Side-chain replacements in a minibinder against MntR

The target was the bacterial transcriptional regulator MntR: MVDHAGREDTSAQDMDEANDSSHWREFSHNHLSHSRAHYLMAIDTLRSELGYARTTDVAEMLEVSRGAASMALAQLKKRGWVAEDPNRFLLLTDEGKQITELVSQNFAILSRFFEQVLGVSKEKSVSDACKMEHLMGLETGRRLLWLTDYLLGESGAAAQARKHMKEFKAGPASGLDLDSI

The starting binder was: RRREARFLLFRFRQALRFVEREAPINLERGRRFFEHLKGIVESFLPDFSPRERALFERLARAKEAALARR

Predicted starting complex, target first:
């Protein structure tokens, strides 16, 4: 990357440092990837269970090579999401913790909504939630959580909605399923 | 299937952290999420090794006990 374009490691360099960034740049930029989210989750899980997180443990948990894990973790440290404690074990910074909590929340909300509200199978609900968890913002997730609780609750309106959802008939959509590509 | 089962167990372990944070704020919501996550993992149990199954059962039991103490 840096050896050809002269640009650093971000696509946010469309403009100078002037405070004129547009909503489109923020909208189009997602600094969190599926892979990066999983590294943060692995660190959080390992520290919660063992009290420490080593690069080797992260690599094993995610089933990646130690080299791949080392490179990814270096990038996460550069972004300020991962740091090292005094014993050189991995830890999440405050920002890394917040990101990890958001992604974990998004997965829980999406998987439950897909399965219990939409009636998608458990396997597909997990797969789709995993694909989308790092792309959903905080407000969207909070509103979806509220809606899910409402629709699964005891109100007459919720009961009527659930009754109608059971009438869903799977017709042939357009034939193409992104999972089959 | 083995990779999917191991990945799902990893996701379950991570998602229990969300339940831990949510239950003090809204106990019923915490319980609902826990039961949902548990049910998903249970549907994949045939694909788990004995060690993975034991880990899942230990974690689920501990969380059930923690939620019941509320």
């Amino acid at each position: 990357m840096v050896d050809h374009a002269g640009r650093e490691d971000t696509s946010a360099q469309d403009m100078d440092e002037a405070n004129d960034s547009s909503h489109w740049r923020e909208f189009s930029h997602n600094h969190l990837s599926h892979s990066r989210a999983h590294y943060l989750m692995a660190i959080d899980t390992l520290r919660s269970e063992l009290g420490y997180a080593r690069t080797t443990d992260v690599a094993e948990m995610l089933e990646v090579s130690r080299g791949a894990a080392s490179m990814a973790l270096a990038q996460l440290k550069k972004r300020g999401w991962v740091a090292e404690d005094p014993n050189r074990f991995l830890l999440l910074t405050d920002e890394g913790k917040q990101i990890t909590e958001l992604v974990s929340q998004n997965f829980a909300i999406l998987s439950r909504f897909f399965e219990q509200v939409l009636g998608v199978s458990k396997e597909k609900s997990v797969s789709d939630a995993c694909k989308m968890e790092h792309l959903m913002g905080l407000e969207t997730g909070r509103r979806l959580l509220w809606l899910t609780d409402y629709l699964l609750g005891e109100s007459g309106a919720a009961a009527q909605a659930r009754k109608h959802m059971k009438e869903f008939k799977a017709g042939p959509a357009s034939g193409l399923d992104l999972d089959s590509i | 299937r083995r990779r999917e089962a191991r990945f799902l167990l990893f996701r379950f372990r991570q998602a229990l952290r969300f339940v831990e944070r949510e239950a003090p704020i809204n106990l019923e919501r915490g319980r609902r999420f826990f039961e949902h996550l548990k049910g998903i993992v249970e549907s994949f149990l045939p694909d788990f090794s004995p060690r993975e199954r034991a880990l899942f059962e230990r974690l689920a039991r501990a969380k059930e006990a923690a939620l019941a103490r509320r």

All structures and binding changes here were computed, and none was measured in a laboratory.

Under the first mutant, Arg1Pro, Phe10Glu and Arg29Ala, interaction with the target was predicted to be disfavoured relative to the starting binder, its parent. Binder position 10 traded an aromatic ring nestled against target Met41, Ala42, Met61 and Leu62 for a carboxylate near target Asp44, probably a poor match. The binder also shifted, and its arginines' salt bridges to target Glu123 and Asp149 were gone.

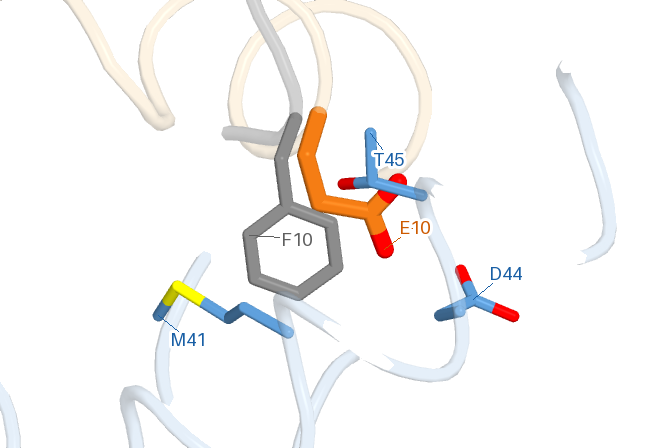
Phe10Glu near target Met41, Asp44 and Thr45, with the old binder laid onto the new pose (old side chain gray, new orange, target blue). Only one of the repeated predictions is pictured each time, with dashes for its possible hydrogen bonds; the text counts only contacts that most of the models share.

When it came to Phe7Asp, Arg17Met and Arg29Glu, predicted binding got much worse. The mutant could not be placed reliably, leaving only the old contacts as clues. Binder Phe7 had rested against target His38 and Cys130, while Arg17 and Arg29 had paired with target Asp44 and Asp149. Making the binder more negative beside those acids plausibly hurt.

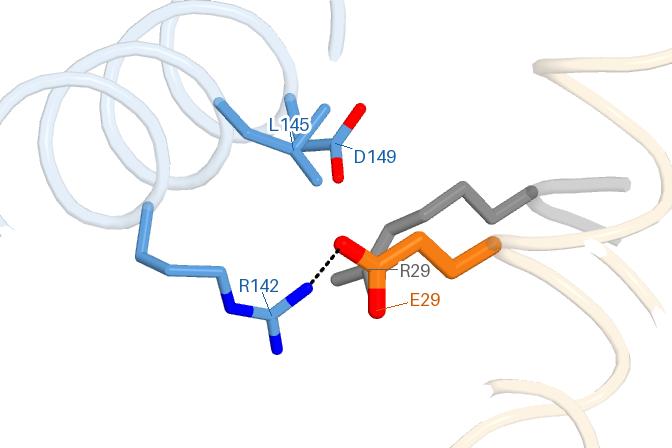
Arg29Glu with target Arg142, Leu145 and Asp149.

The predicted effect of Arg13Asn, Ile40Leu and Ser43Lys was detrimental. Binder Leu40 additionally reached target Phe107, and Lys43 lay against target Lys122 and Glu123. However, the short, neutral Asn13 lost the arginine's contacts with target Thr45 and Glu49, and the binder moved, which may have outweighed those gains.

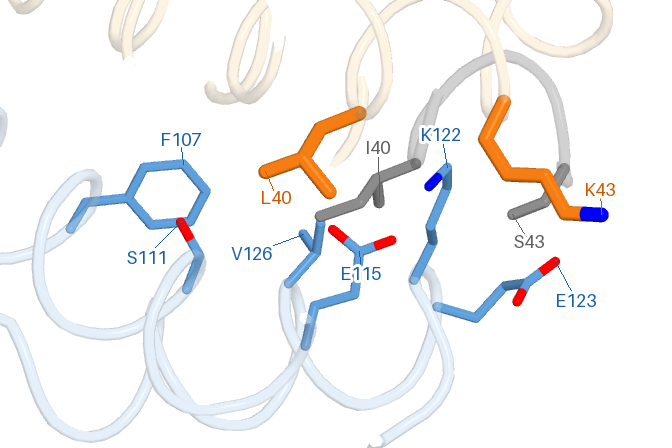
Ile40Leu and Ser43Lys with target Phe107, Lys122, Glu123 and Val126.

Following Gln14Trp, Arg17Asn and His36Trp, the binder was expected to bind far less tightly. Binder Asn17 gave up the salt bridge to target Asp44 and the hydrogen bond to target Ser48. Trp14 reached toward target Thr100, and Trp36 lost the histidine's hydrogen bonds to target Ser111 and the Arg112 backbone. The pose shifted, perhaps to accommodate the bulky rings.

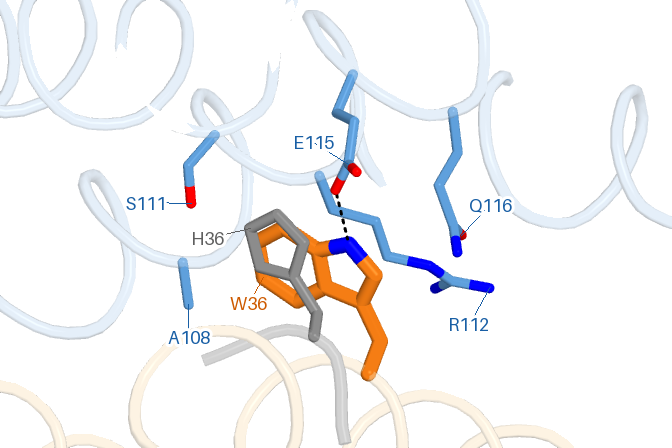
His36Trp with target Ser111, Arg112, Glu115 and Gln116.

With Glu4Ala, Arg11Tyr and Arg17Lys, modelled binding was compromised. Binder Ala4 removed a like charge near target Glu123, and Lys17 still paired with target Asp44, though it lost target Ser48. Tyr11 hydrogen-bonded to target His38 and Glu133, but a neutral phenol could not reproduce the arginine's salt bridge to Glu133, a likely cost.

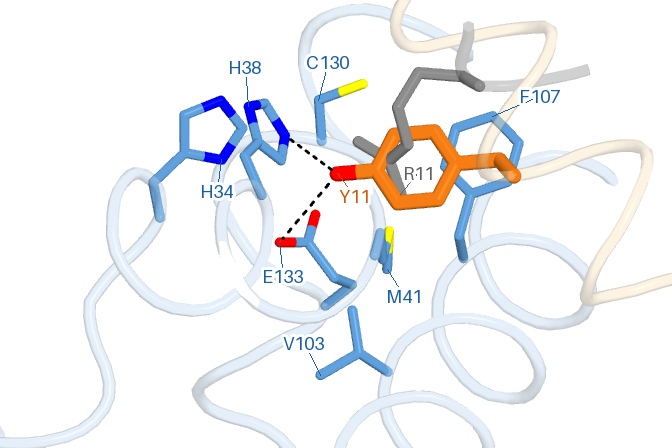
Arg11Tyr with target His38, Met41, Phe107 and Glu133.

Under Arg1Glu, Arg6Leu and Arg21Tyr, the computed interaction was disfavoured. Binder Leu6 met target Met61 in a shifted pose but could not pair with target Glu63. Glu1 and Tyr21 found no lasting partners where the arginines had touched target Glu123 and Glu101. These acidic surroundings seemed to prefer positive charge.

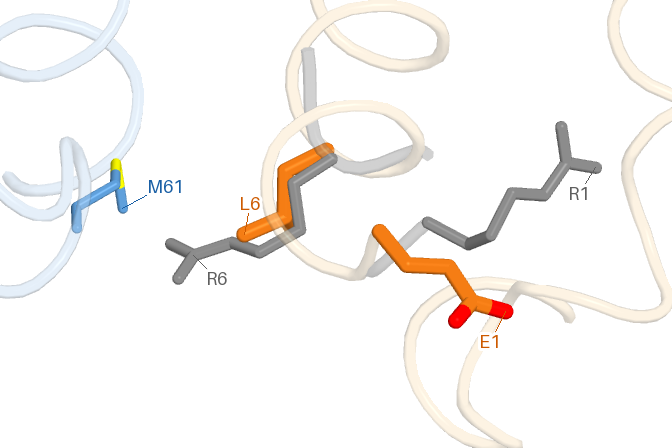
Arg6Leu and Arg1Glu with target Met61, the old binder laid onto the new pose.

As for Arg1Asn, Phe10Met and Leu37Trp, predicted binding got much worse. Binder Asn1 lost the salt bridge to target Glu123, and Met10 stayed against target Met41 and Ala42 but left Met61 and Leu62. Trp37 made fuller contact with target Phe107. These changes did not readily explain so large a drop.

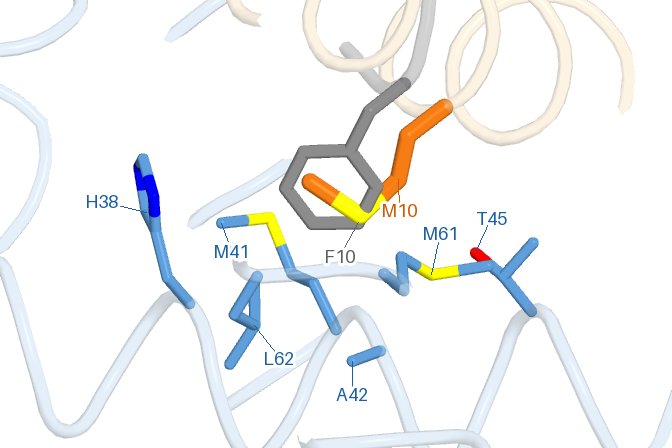
Phe10Met with target Met41, Ala42, Met61 and Leu62.

The modelled effect of Arg1Lys, Arg6Leu and Ile40Val was unfavourable. Although still positive, binder Lys1 did not hold target Glu123, and Leu6 again forfeited the salt bridge to target Glu63. The smaller Val40 kept target Val126 but lost Lys122, and the pose changed. Charge alone apparently did not secure the pairing at position 1.

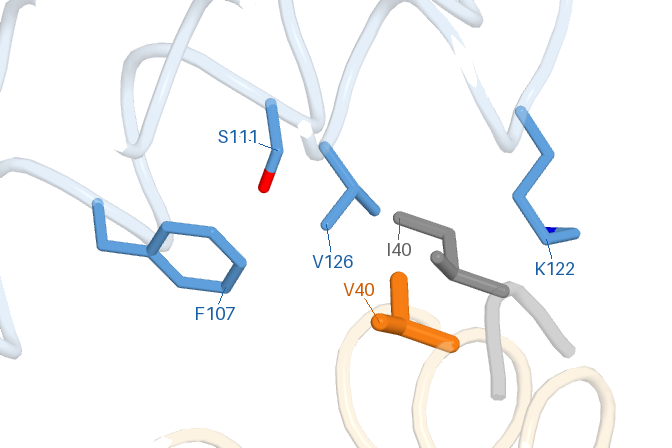
Ile40Val with target Phe107, Lys122 and Val126.

After Arg11Gln, Arg13Lys and Arg32Glu, the binder was predicted to bind less tightly. Binder Gln11 offered target Glu133 a hydrogen bond instead of a salt bridge, and Lys13 no longer paired with target Glu49. Glu32 turned a like-charge encounter with target Arg112 into a salt bridge, but now faced target Asp149, seemingly just relocating the repulsion.

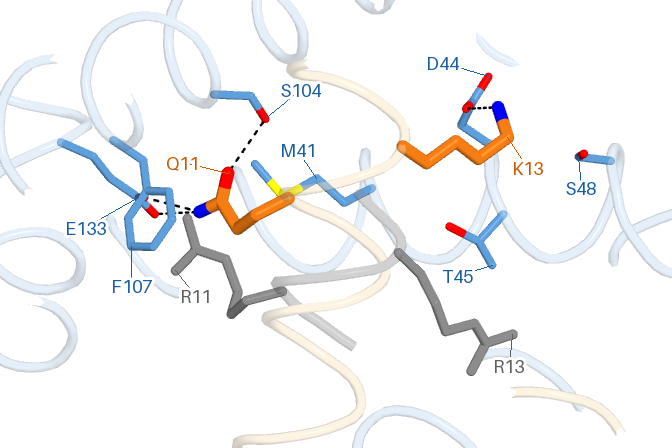
Arg11Gln and Arg13Lys with target Thr45, Ser48, Phe107 and Glu133.

With Phe10Ile, Gln14Glu and Gly39Ser, computed binding improved, and this mutant became the parent. Binder Ile10 retained hydrophobic contact with target Met41 and Met61. Glu14 kept a hydrogen bond to target Thr45 despite lying near the like-charged Asp44, while Ser39 only grazed target Lys122. Elsewhere, binder Arg6 gained a hydrogen bond to the target's Glu60 backbone, and Arg11 settled against target His38. Better seating of the first helix may have helped, but no single replacement could be credited.

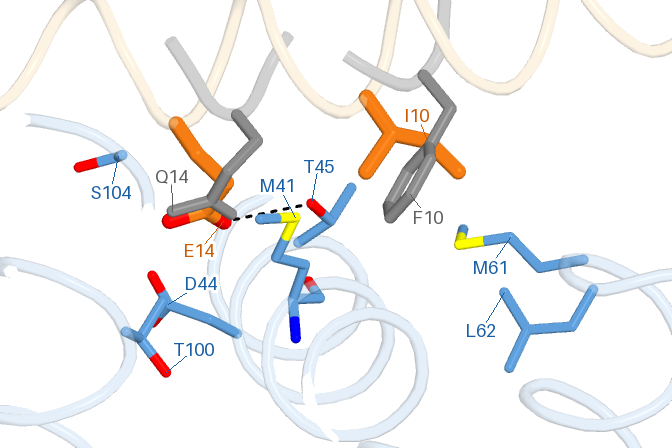
Gln14Glu and Phe10Ile with target Met41, Asp44, Thr45 and Met61.

Under Arg11Gly, Glu14Lys and Ser39Lys, the predicted interaction was strongly disfavoured relative to this new parent. Binder Lys14 formed a salt bridge with target Asp44 but lost Thr45, and Lys39 remained peripheral. Glycine, which has no side chain and tends to destabilize helices, surrendered Arg11's contacts with target His38, Phe107, Cys130 and Glu133, probably the larger cost.

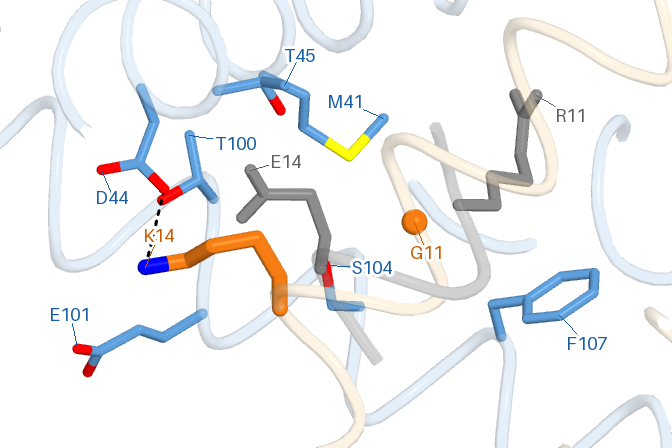
Glu14Lys and Arg11Gly with target Asp44, Thr45, Glu101 and Phe107.

When it came to Arg6Tyr, Leu8Phe and His36Arg, modelled binding got far worse, with no dependable placement of the binder. In the parent, binder Arg6 had paired with target Glu63, Leu8 had touched target Val126, and His36 had hydrogen-bonded to target Ser111 and Glu115. Arg36 might have been repelled by target Arg112, though the cause remained uncertain.

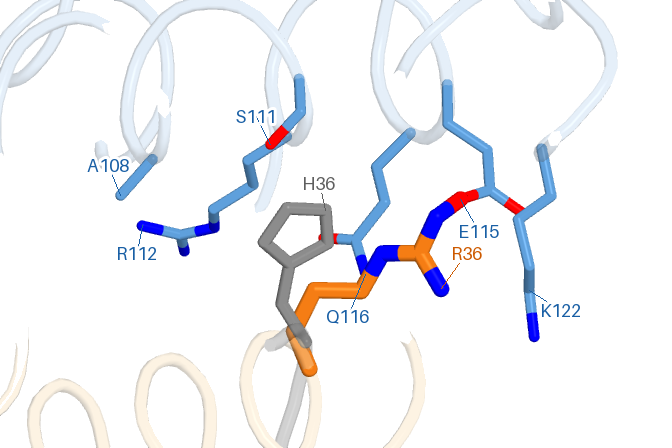
His36Arg with target Ser111, Arg112 and Glu115.

The predicted effect of Phe7Leu, Arg29Phe and Phe33Trp was severely detrimental. Binder Leu7 kept target His38 but lost Leu62, and Phe29 lay against target Leu145 and Asp149 without the former salt bridge. Trp33 retained the phenylalanine's partners and added target Thr148, so extra aromatic surface apparently could not compensate.

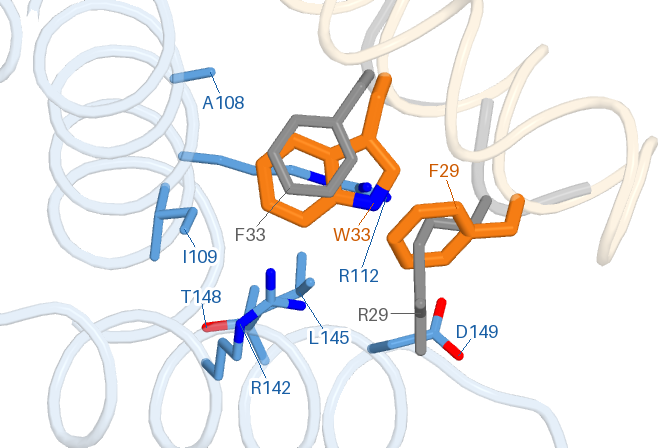
Phe33Trp and Arg29Phe with target Ile109, Leu145, Thr148 and Asp149.

Following Ile10Arg, Phe18His and Ser39Gly, the binder was expected to bind much less tightly. Binder Arg10 hydrogen-bonded to target His38 but brought charge against the hydrophobic Met61 and Leu62 of the target. His18 lost the phenylalanine's contacts with target Ala108 and Leu145, and Gly39 had no lasting partner. Polar groups probably suited both nonpolar patches poorly.

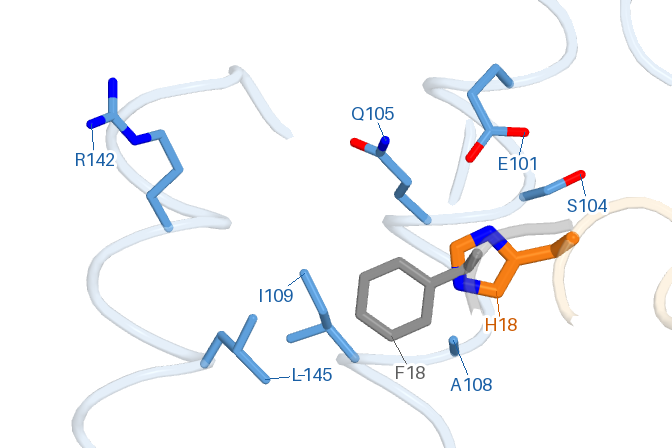
Phe18His with target Ser104, Gln105, Ala108 and Leu145.

With Ile10Leu, Arg11Leu and Arg29Lys, computed binding was badly compromised. Binder Leu10 touched more of the target, adding Ala42 and Thr45, and Lys29 preserved the salt bridge to target Asp149 while losing Leu145. Leu11 still met target Phe107 but could not bond to His38 or Glu133, suggesting that hydrophobic contact was insufficient there.

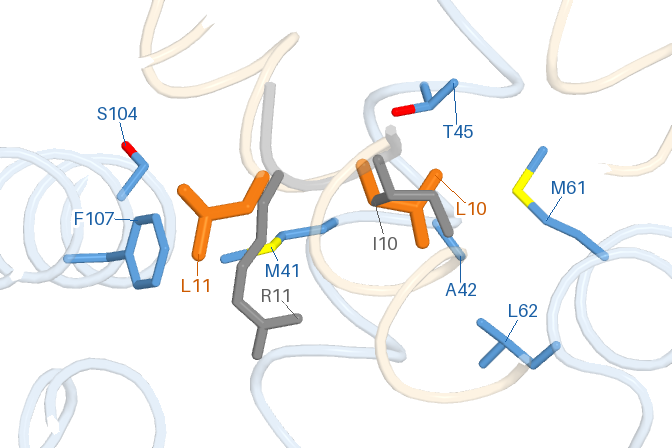
Arg11Leu and Ile10Leu with target Met41, Thr45, Met61 and Phe107.

Under Arg13His, Arg32Ala and Leu55Phe, the predicted interaction was favoured, and this mutant became the parent. Binder His13 exchanged a salt bridge to target Glu49 for hydrogen bonds to both Thr45 and Glu49, and Phe55, on the third helix, also leaned against that glutamate. Ala32 removed a positive charge beside target Arg112 without adding a negative one near Asp149. Binder Ser39 now hydrogen-bonded to target Lys122. Any of these changes could have contributed.

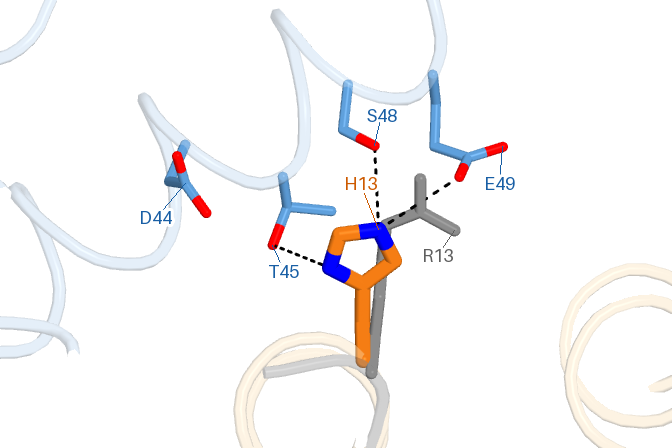
Arg13His with target Thr45, Ser48 and Glu49.

As for Arg11Ser, Arg21Tyr and Arg58Lys, modelled binding got far worse. The short binder Ser11 kept target Phe107 but lost His38, Met41, Cys130 and Glu133. Tyr21 left target Glu101, and both Lys58 and the unchanged His13 lost hold of target Glu49. Weakening several polar anchors together probably explained the decline.

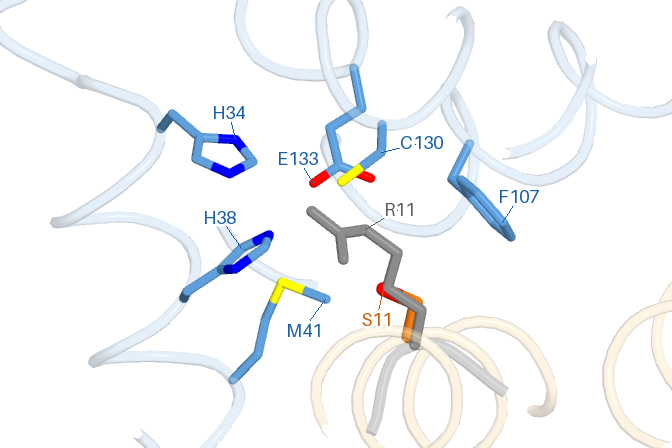
Arg11Ser with target His38, Met41, Phe107 and Glu133.

The best design overall therefore carried Phe10Ile, Arg13His, Gln14Glu, Arg32Ala, Gly39Ser and Leu55Phe, and was predicted to bind far better than the start, with a confidently modelled interface: RRREARFLLIRFHEALRFVEREAPINLERGRAFFEHLKSIVESFLPDFSPRERAFFERLARAKEAALARR

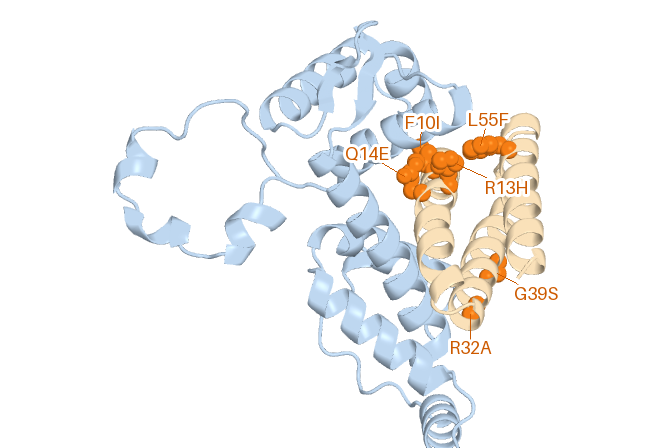
The whole final complex, target pale blue and binder pale orange, with side chains differing from the start as orange spheres.

The predictions favoured hydrophobic side chains on the binder's first two helices: Phe7 and Ile10 against target His38, Met41, Met61 and Leu62, Phe18 and Phe33 around target Ala108 and Leu145, and Ile40 against target Val126. They also favoured arginines at binder positions 1, 6, 11, 17, 29 and 58, paired with target Glu123, Glu63, Glu133, Asp44, Asp149 and Glu49, respectively. Arg11 had the most support: every mutant replacing it fared worse, and far worse when no bond to Glu133 remained. Hydrogen bonding suited binder His13 and Glu14 near target Thr45 and His36 near target Ser111, while a small neutral residue suited position 32.

The predictions argued against charge at binder position 10, tryptophan at 14 or 36, and assuming that lysine could stand in for arginine. Because every mutant combined several replacements, each of these preferences remained an inference.